Researcher: This site on L-2-amino-thiazoline-4-carboxylic acid hydrolase mixes aromatic and aliphatic side chains with charged ones on a mostly helical surface. How does a minibinder cover it, when displacing water from polar groups has a cost?

The target sequence is: MAAPDFYFAINATFRFIEERWGEEALNRYWEAMGRGYFAPLSARFRTGGLAAVEAYWRDFFAEEPGGEVGVRREGGRVAIRVRRCPAIHHLRTHGREILPRYCQHCRVVSGVIAENAGLSFAMEGGDGACEQWWMEEGEGKR

The starting binder is: GLKEGLKVRFSYVLEKFGVPEKEDELLQELVEAIQEEYRQAGKISEAQMEMIYQIAQEAKAEVLAEAARERRRRAQ

Modeller: Every structure and binding change here is a computed prediction rather than a measurement. Each round edits the binder that is the running best.

Researcher: True or false: R to F at position 9, with L to R at position 30, boosts predicted affinity.

Modeller: False; it falls sharply, and the start remains the running best. Binder R9 lay against target F6, I10 and M33, and binder L30 against target T13 and F16. The variant cannot be placed reliably. A charge in place of the leucine may be costly, but neither edit is isolated.

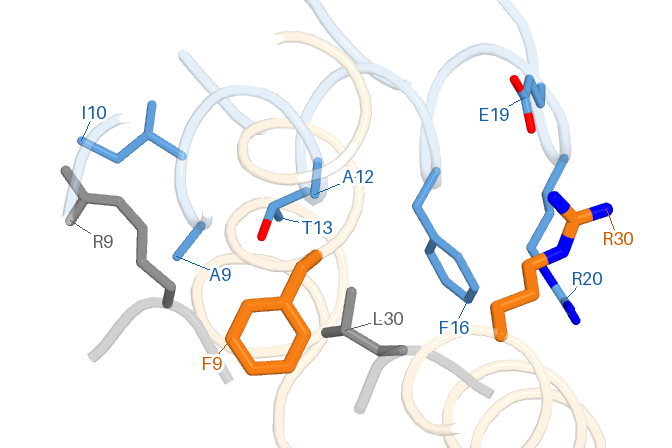
R to F at position 9 and L to R at position 30, overlaid on the earlier pose, with old side chains gray, new ones orange, and target residues including I10, T13 and F16 blue. In every panel, a dashed line is a polar contact in that particular model; the text counts only contacts that most of the models share.

Researcher: With Y to F at position 38 and K to A at position 43, is the modelled binder stronger or weaker?

Modeller: Neither; it is predicted to bind equivalently, so neither edit is kept. Binder F38 retains the ring's packing but loses a hydrogen bond to the backbone of target D5. Binder A43 touches only target F8, giving up H94 and the D5 salt bridge. Both polar links appear dispensable.

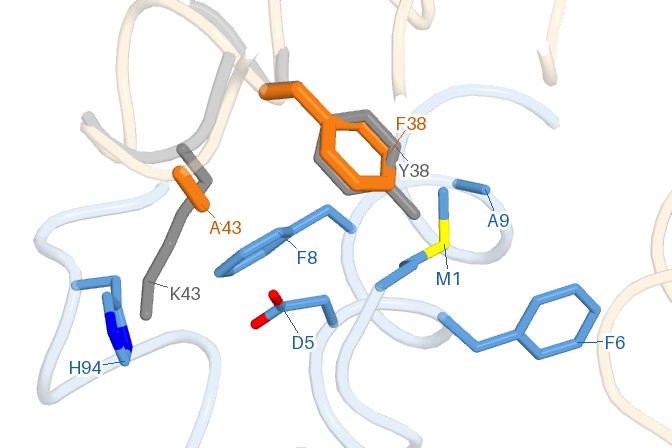
Y to F at position 38 and K to A at position 43, near target D5, F8 and H94.

Researcher: Sort F to M at position 17, with E to H at position 37: stronger, weaker or no change.

Modeller: Much weaker in the prediction, and both edits are dropped. Binder M17 keeps target W21, A25 and Y29 but no longer reaches I17. Binder H37 keeps the hydrogen bond to target N11 but loses the salt bridges to R15 and R96. Either loss could matter.

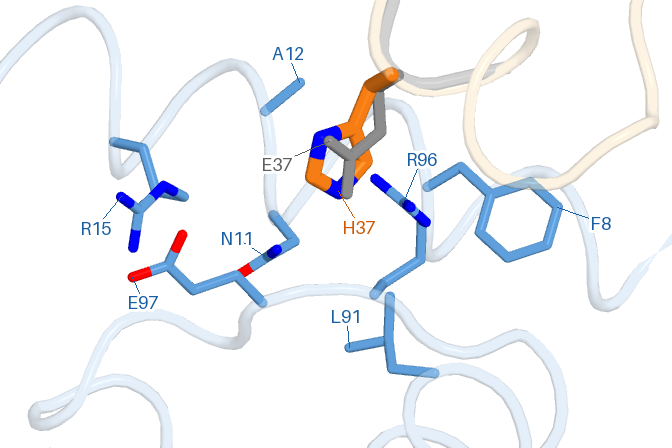
E to H at position 37, near target N11, R15 and R96.

Researcher: True or false: Q to R at position 40 raises computed affinity.

Modeller: False; it stays level, and the glutamine remains. A hydrogen bond to target R96 gives way to two neighbouring positive charges, while the packing persists. Water may screen the repulsion.

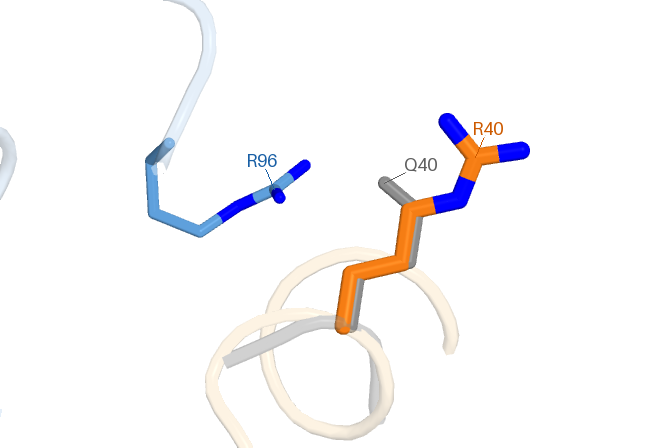
Q to R at position 40, beside target R96.

Researcher: Which describes L to D at position 2, with R to L at position 9: stronger than the running best, or weaker?

Modeller: A far stronger predicted binder, and the new running best. Binder position 2 shifts from target F6 to M1. Binder L9 keeps target F6 and I10, trades M33 for A9 and T13, and adds a backbone hydrogen bond with Y29. Leucine plausibly suits this largely nonpolar patch because it packs without burying a charge, though this round cannot separate the edits.

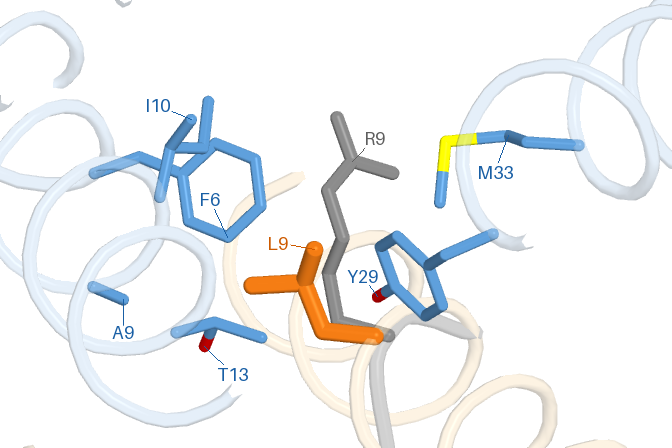
R to L at position 9, among target F6, A9, I10 and T13.

Researcher: Where does L to K at position 9 belong: stronger, weaker or unchanged?

Modeller: Far weaker as modelled, so leucine stays. Lysine keeps target I10 and the backbone bond with Y29 but loses F6, A9 and T13, and binder Y12 and K16 also lose packing. This single edit suggests that the patch favors a branched hydrocarbon over a long, charged side chain.

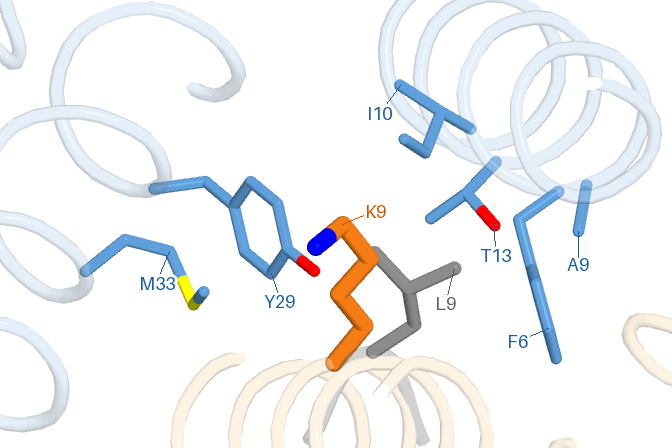
L to K at position 9, among target F6, A9, I10 and T13.

Researcher: True or false: A to D at position 41, with K to H at position 43, improves predicted affinity.

Modeller: False; it goes down, and the pair is set aside. Binder A41 rested on target F8 and R96. Aspartate forms a salt bridge with that arginine but also sits near the negative target D5, while binder H43 holds none of the lysine's contacts. Repulsion and lost packing may outweigh the new bridge.

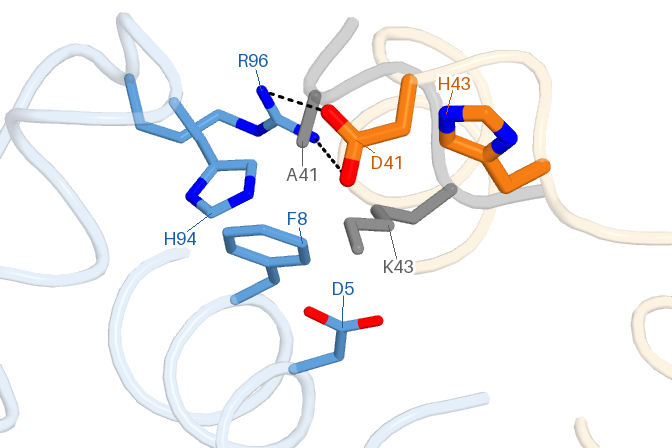
A to D at position 41 and K to H at position 43, near target D5, F8, H94 and R96.

Researcher: Do K to V at position 16 and I to Y at position 44 make a stronger or weaker binder?

Modeller: A stronger one by prediction, and it becomes the running best. Binder position 16 moves from target A32 to Y29, while binder V13 loses target I17. Position 44, in the binder's loop, has no stable contact before or after. Valine against an aromatic ring is a plausible gain, but the credit belongs to the pair.

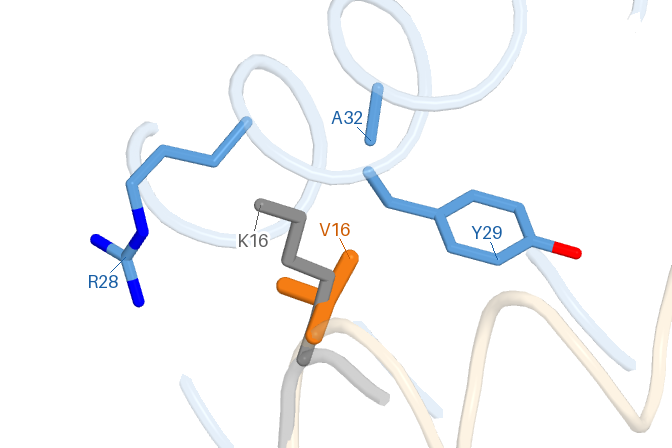
K to V at position 16, near target R28, Y29 and A32.

Researcher: Classify D to L at position 2: stronger, weaker or no change.

Modeller: Stronger in the model, and carried forward. Leucine keeps target M1 and regains F6, both good nonpolar partners. Elsewhere, binder V8 recovers target M33, and binder Y44 now meets target F8 and hydrogen-bonds to D5. Since restoring this leucine helps, the earlier paired gain probably came from position 9.

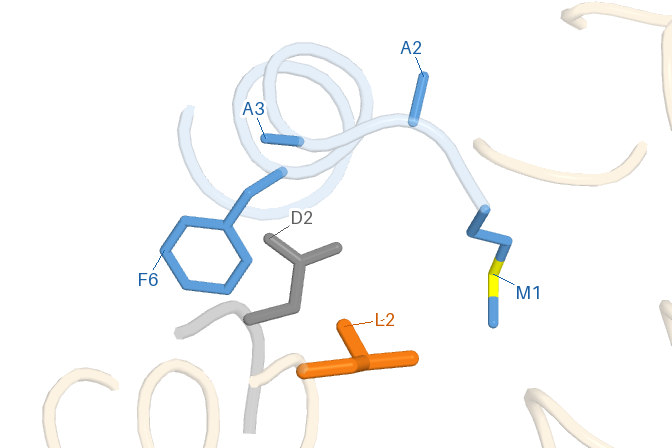
D to L at position 2, near target M1 and F6.

Researcher: True or false: L to A at position 30, with Y to D at position 44, increases expected affinity.

Modeller: False; it decreases, and the running best stands. Binder A30 still touches target F16 but falls short of T13. Binder D44 loses the tyrosine's contacts with target M1, F8 and D5. Both edits remove packing, so either could be responsible.

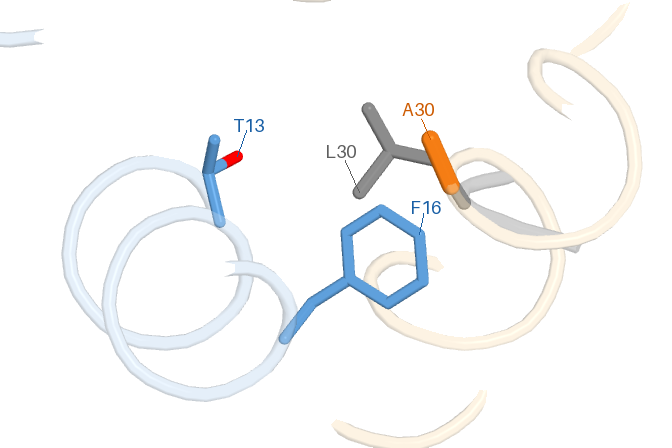
L to A at position 30, beside target T13 and F16.

Researcher: Stronger or weaker with K to P at position 43 and Q to E at position 54?

Modeller: Neither; predicted binding is equivalent, and the edits are left behind. Proline gives up target D5, F8 and H94, salt bridge included. Position 54, on the binder's third helix, has no lasting contact either way. The lysine seems to contribute less than its contacts suggest.

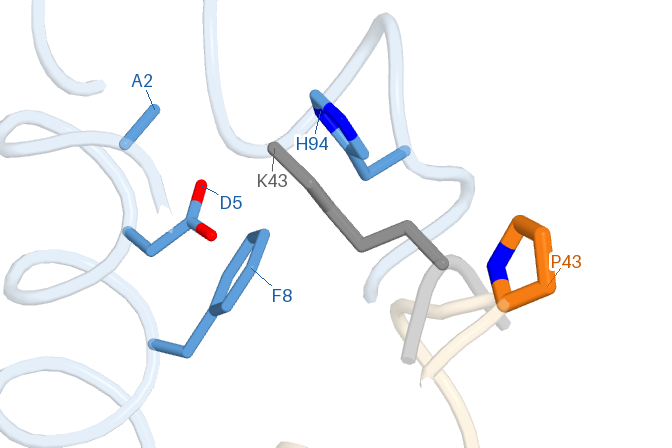
K to P at position 43, near target D5, F8 and H94.

Researcher: Sort L to V at position 6, with K to E at position 43: stronger, weaker or unchanged.

Modeller: Unchanged as computed, so neither is adopted. The shorter binder V6 only grazes target F6 and A9, and binder L2 loses target F6, while binder L9 picks up target T13. Binder E43 replaces the bridge to target D5 with a hydrogen bond to H94. These gains and losses may be small or may cancel.

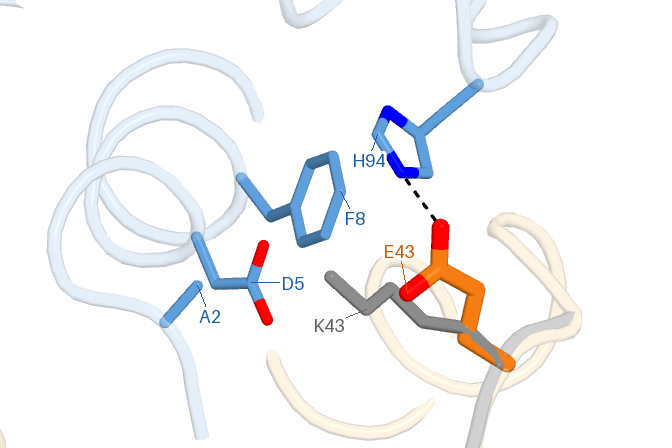
K to E at position 43, near target D5, F8 and H94.

Researcher: True or false: I to L at position 34, with E to D at position 37, strengthens modelled binding.

Modeller: False; it holds level, and the running best stays. Binder L34 adds target A12 to its contact with A9. Binder D37 loses target F8, N11 and R15 but preserves the R96 salt bridge. That remaining charge pair may suffice, or the added packing may compensate.

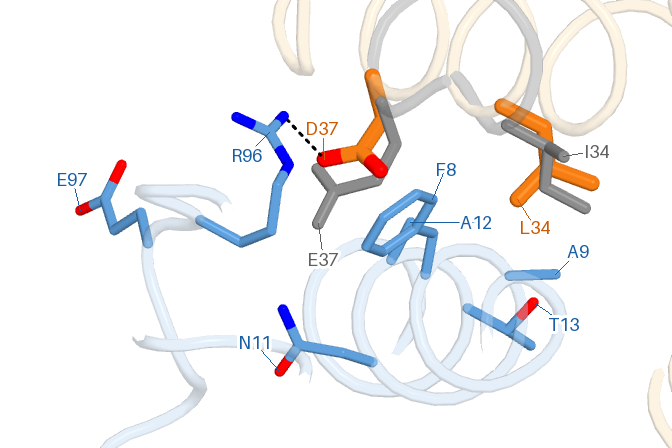
I to L at position 34 and E to D at position 37, near target A9, A12 and R96.

Researcher: Is the variant with L to W at position 30 and Y to I at position 44 stronger or weaker?

Modeller: Much weaker by prediction, and it is discarded. Binder W30 keeps target T13 and F16 and even hydrogen-bonds to the threonine. Binder I44 retains target M1 but loses F8 and D5, and binder L9 loses target I10. The contacts do not readily explain so large a drop; tryptophan's bulk may disturb the fit.

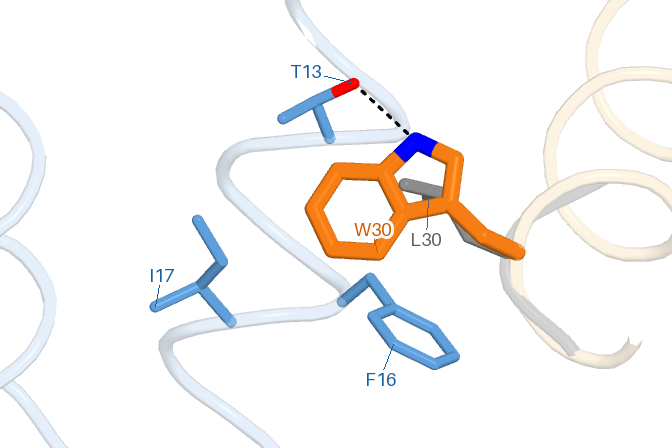
L to W at position 30, near target T13, F16 and I17.

Researcher: Which bin takes E to K at position 37, with K to A at position 43: stronger, weaker or no change?

Modeller: Weaker, the model predicts, so neither carries forward. Binder K37 loses the salt bridges and brings a positive charge near target R15. Binder A43 only brushes target H94 and R96. Alanine there was tolerated in an earlier pair, which makes the charge reversal the likelier cause.

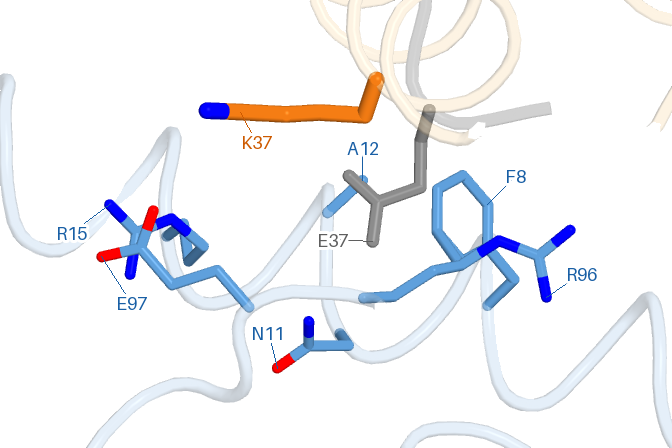
E to K at position 37, near target A12, R15 and R96.

Researcher: True or false: Y to I at position 12, with E to R at position 70, lifts predicted affinity.

Modeller: False; it is about the same, and neither edit is retained. Binder I12 keeps target Y29 and M33 but loses A32, G36 and Y37, including a hydrogen bond to that tyrosine's backbone. Binder position 70 has no persistent target contact in either form. The remaining nonpolar packing may be enough.

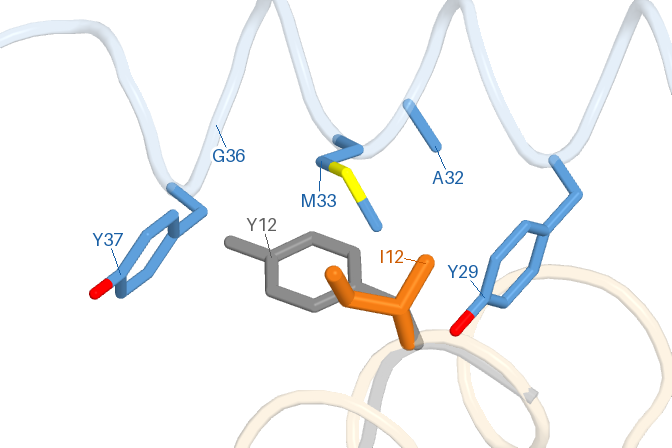
Y to I at position 12, near target Y29, M33 and Y37.

Researcher: Which fits V to A at position 8, with Y to L at position 12: stronger or weaker?

Modeller: Neither; computed binding is comparable, and the running best holds. Binder A8 keeps target Y37 but loses M33. Binder L12 covers target Y29, A32 and M33 without reaching G36 or Y37. This patch again seems to accept smaller nonpolar side chains.

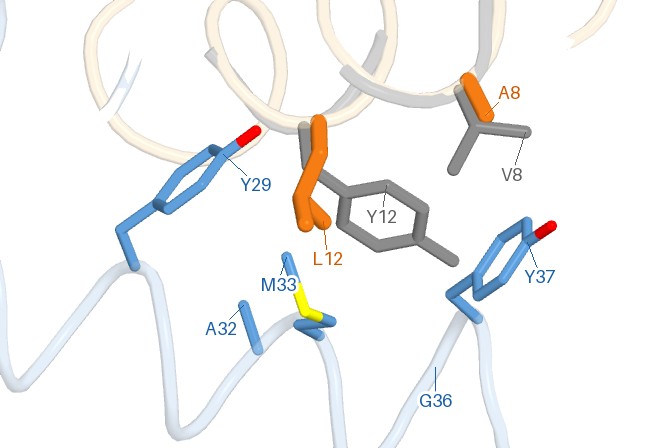
V to A at position 8 and Y to L at position 12, near target Y29, M33 and Y37.

Researcher: Sort I to L at position 52: stronger, weaker or no change.

Modeller: No predicted change, so isoleucine stays. Both isomers rest against target M1, although binder L2 loses its own contact with that residue. A flexible methionine at the chain's end probably accommodates either shape.

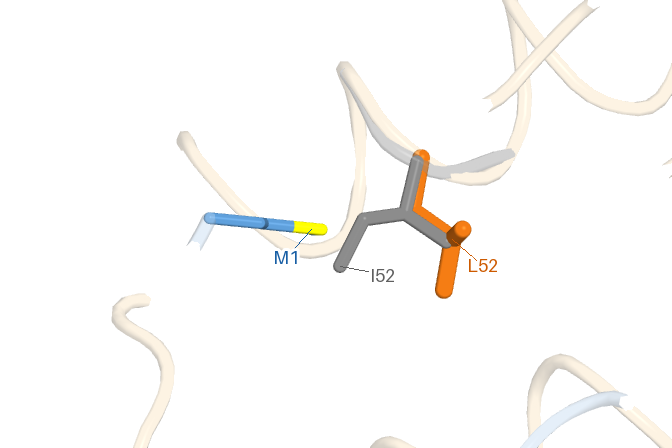
I to L at position 52, beside target M1.

Researcher: Which design is best overall, and what does this target want from a binder?

Modeller: The best carries R to L at position 9, K to V at position 16 and I to Y at position 44, and is predicted to bind far more strongly than the start. Its sequence is: GLKEGLKVLFSYVLEVFGVPEKEDELLQELVEAIQEEYRQAGKYSEAQMEMIYQIAQEAKAEVLAEAARERRRRAQ

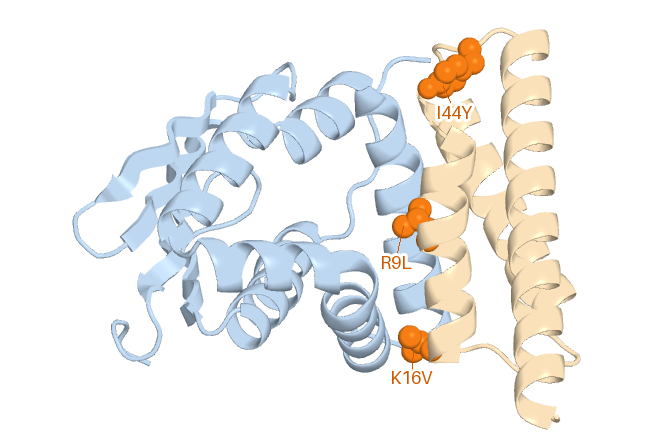
The final complex, with the target pale blue, the binder pale orange, and side chains that differ from the start as orange spheres.

Modeller: The predictions favor a nonpolar face on the binder's first helix. The clearest evidence is for leucine at position 9, against target F6, A9 and I10, and leucine at position 2, against target M1 and F6. Charged residues fare worse at both.

The other preferences rest on paired edits. They favor an acid at binder position 37, facing target R15 and R96, and a medium-sized hydrophobe such as leucine at position 30, against target T13 and F16. They also support keeping binder V16 and F17 by target Y29, and binder A41 and Y44 by target F8.

Binder positions 8, 12, 40, 43 and 52 appear more forgiving. The predictions argue against a positive charge at 37, an acid at 41, and alanine, arginine or tryptophan at 30. An added hydrogen bond or salt bridge is no assurance of stronger predicted binding when packing is lost alongside it.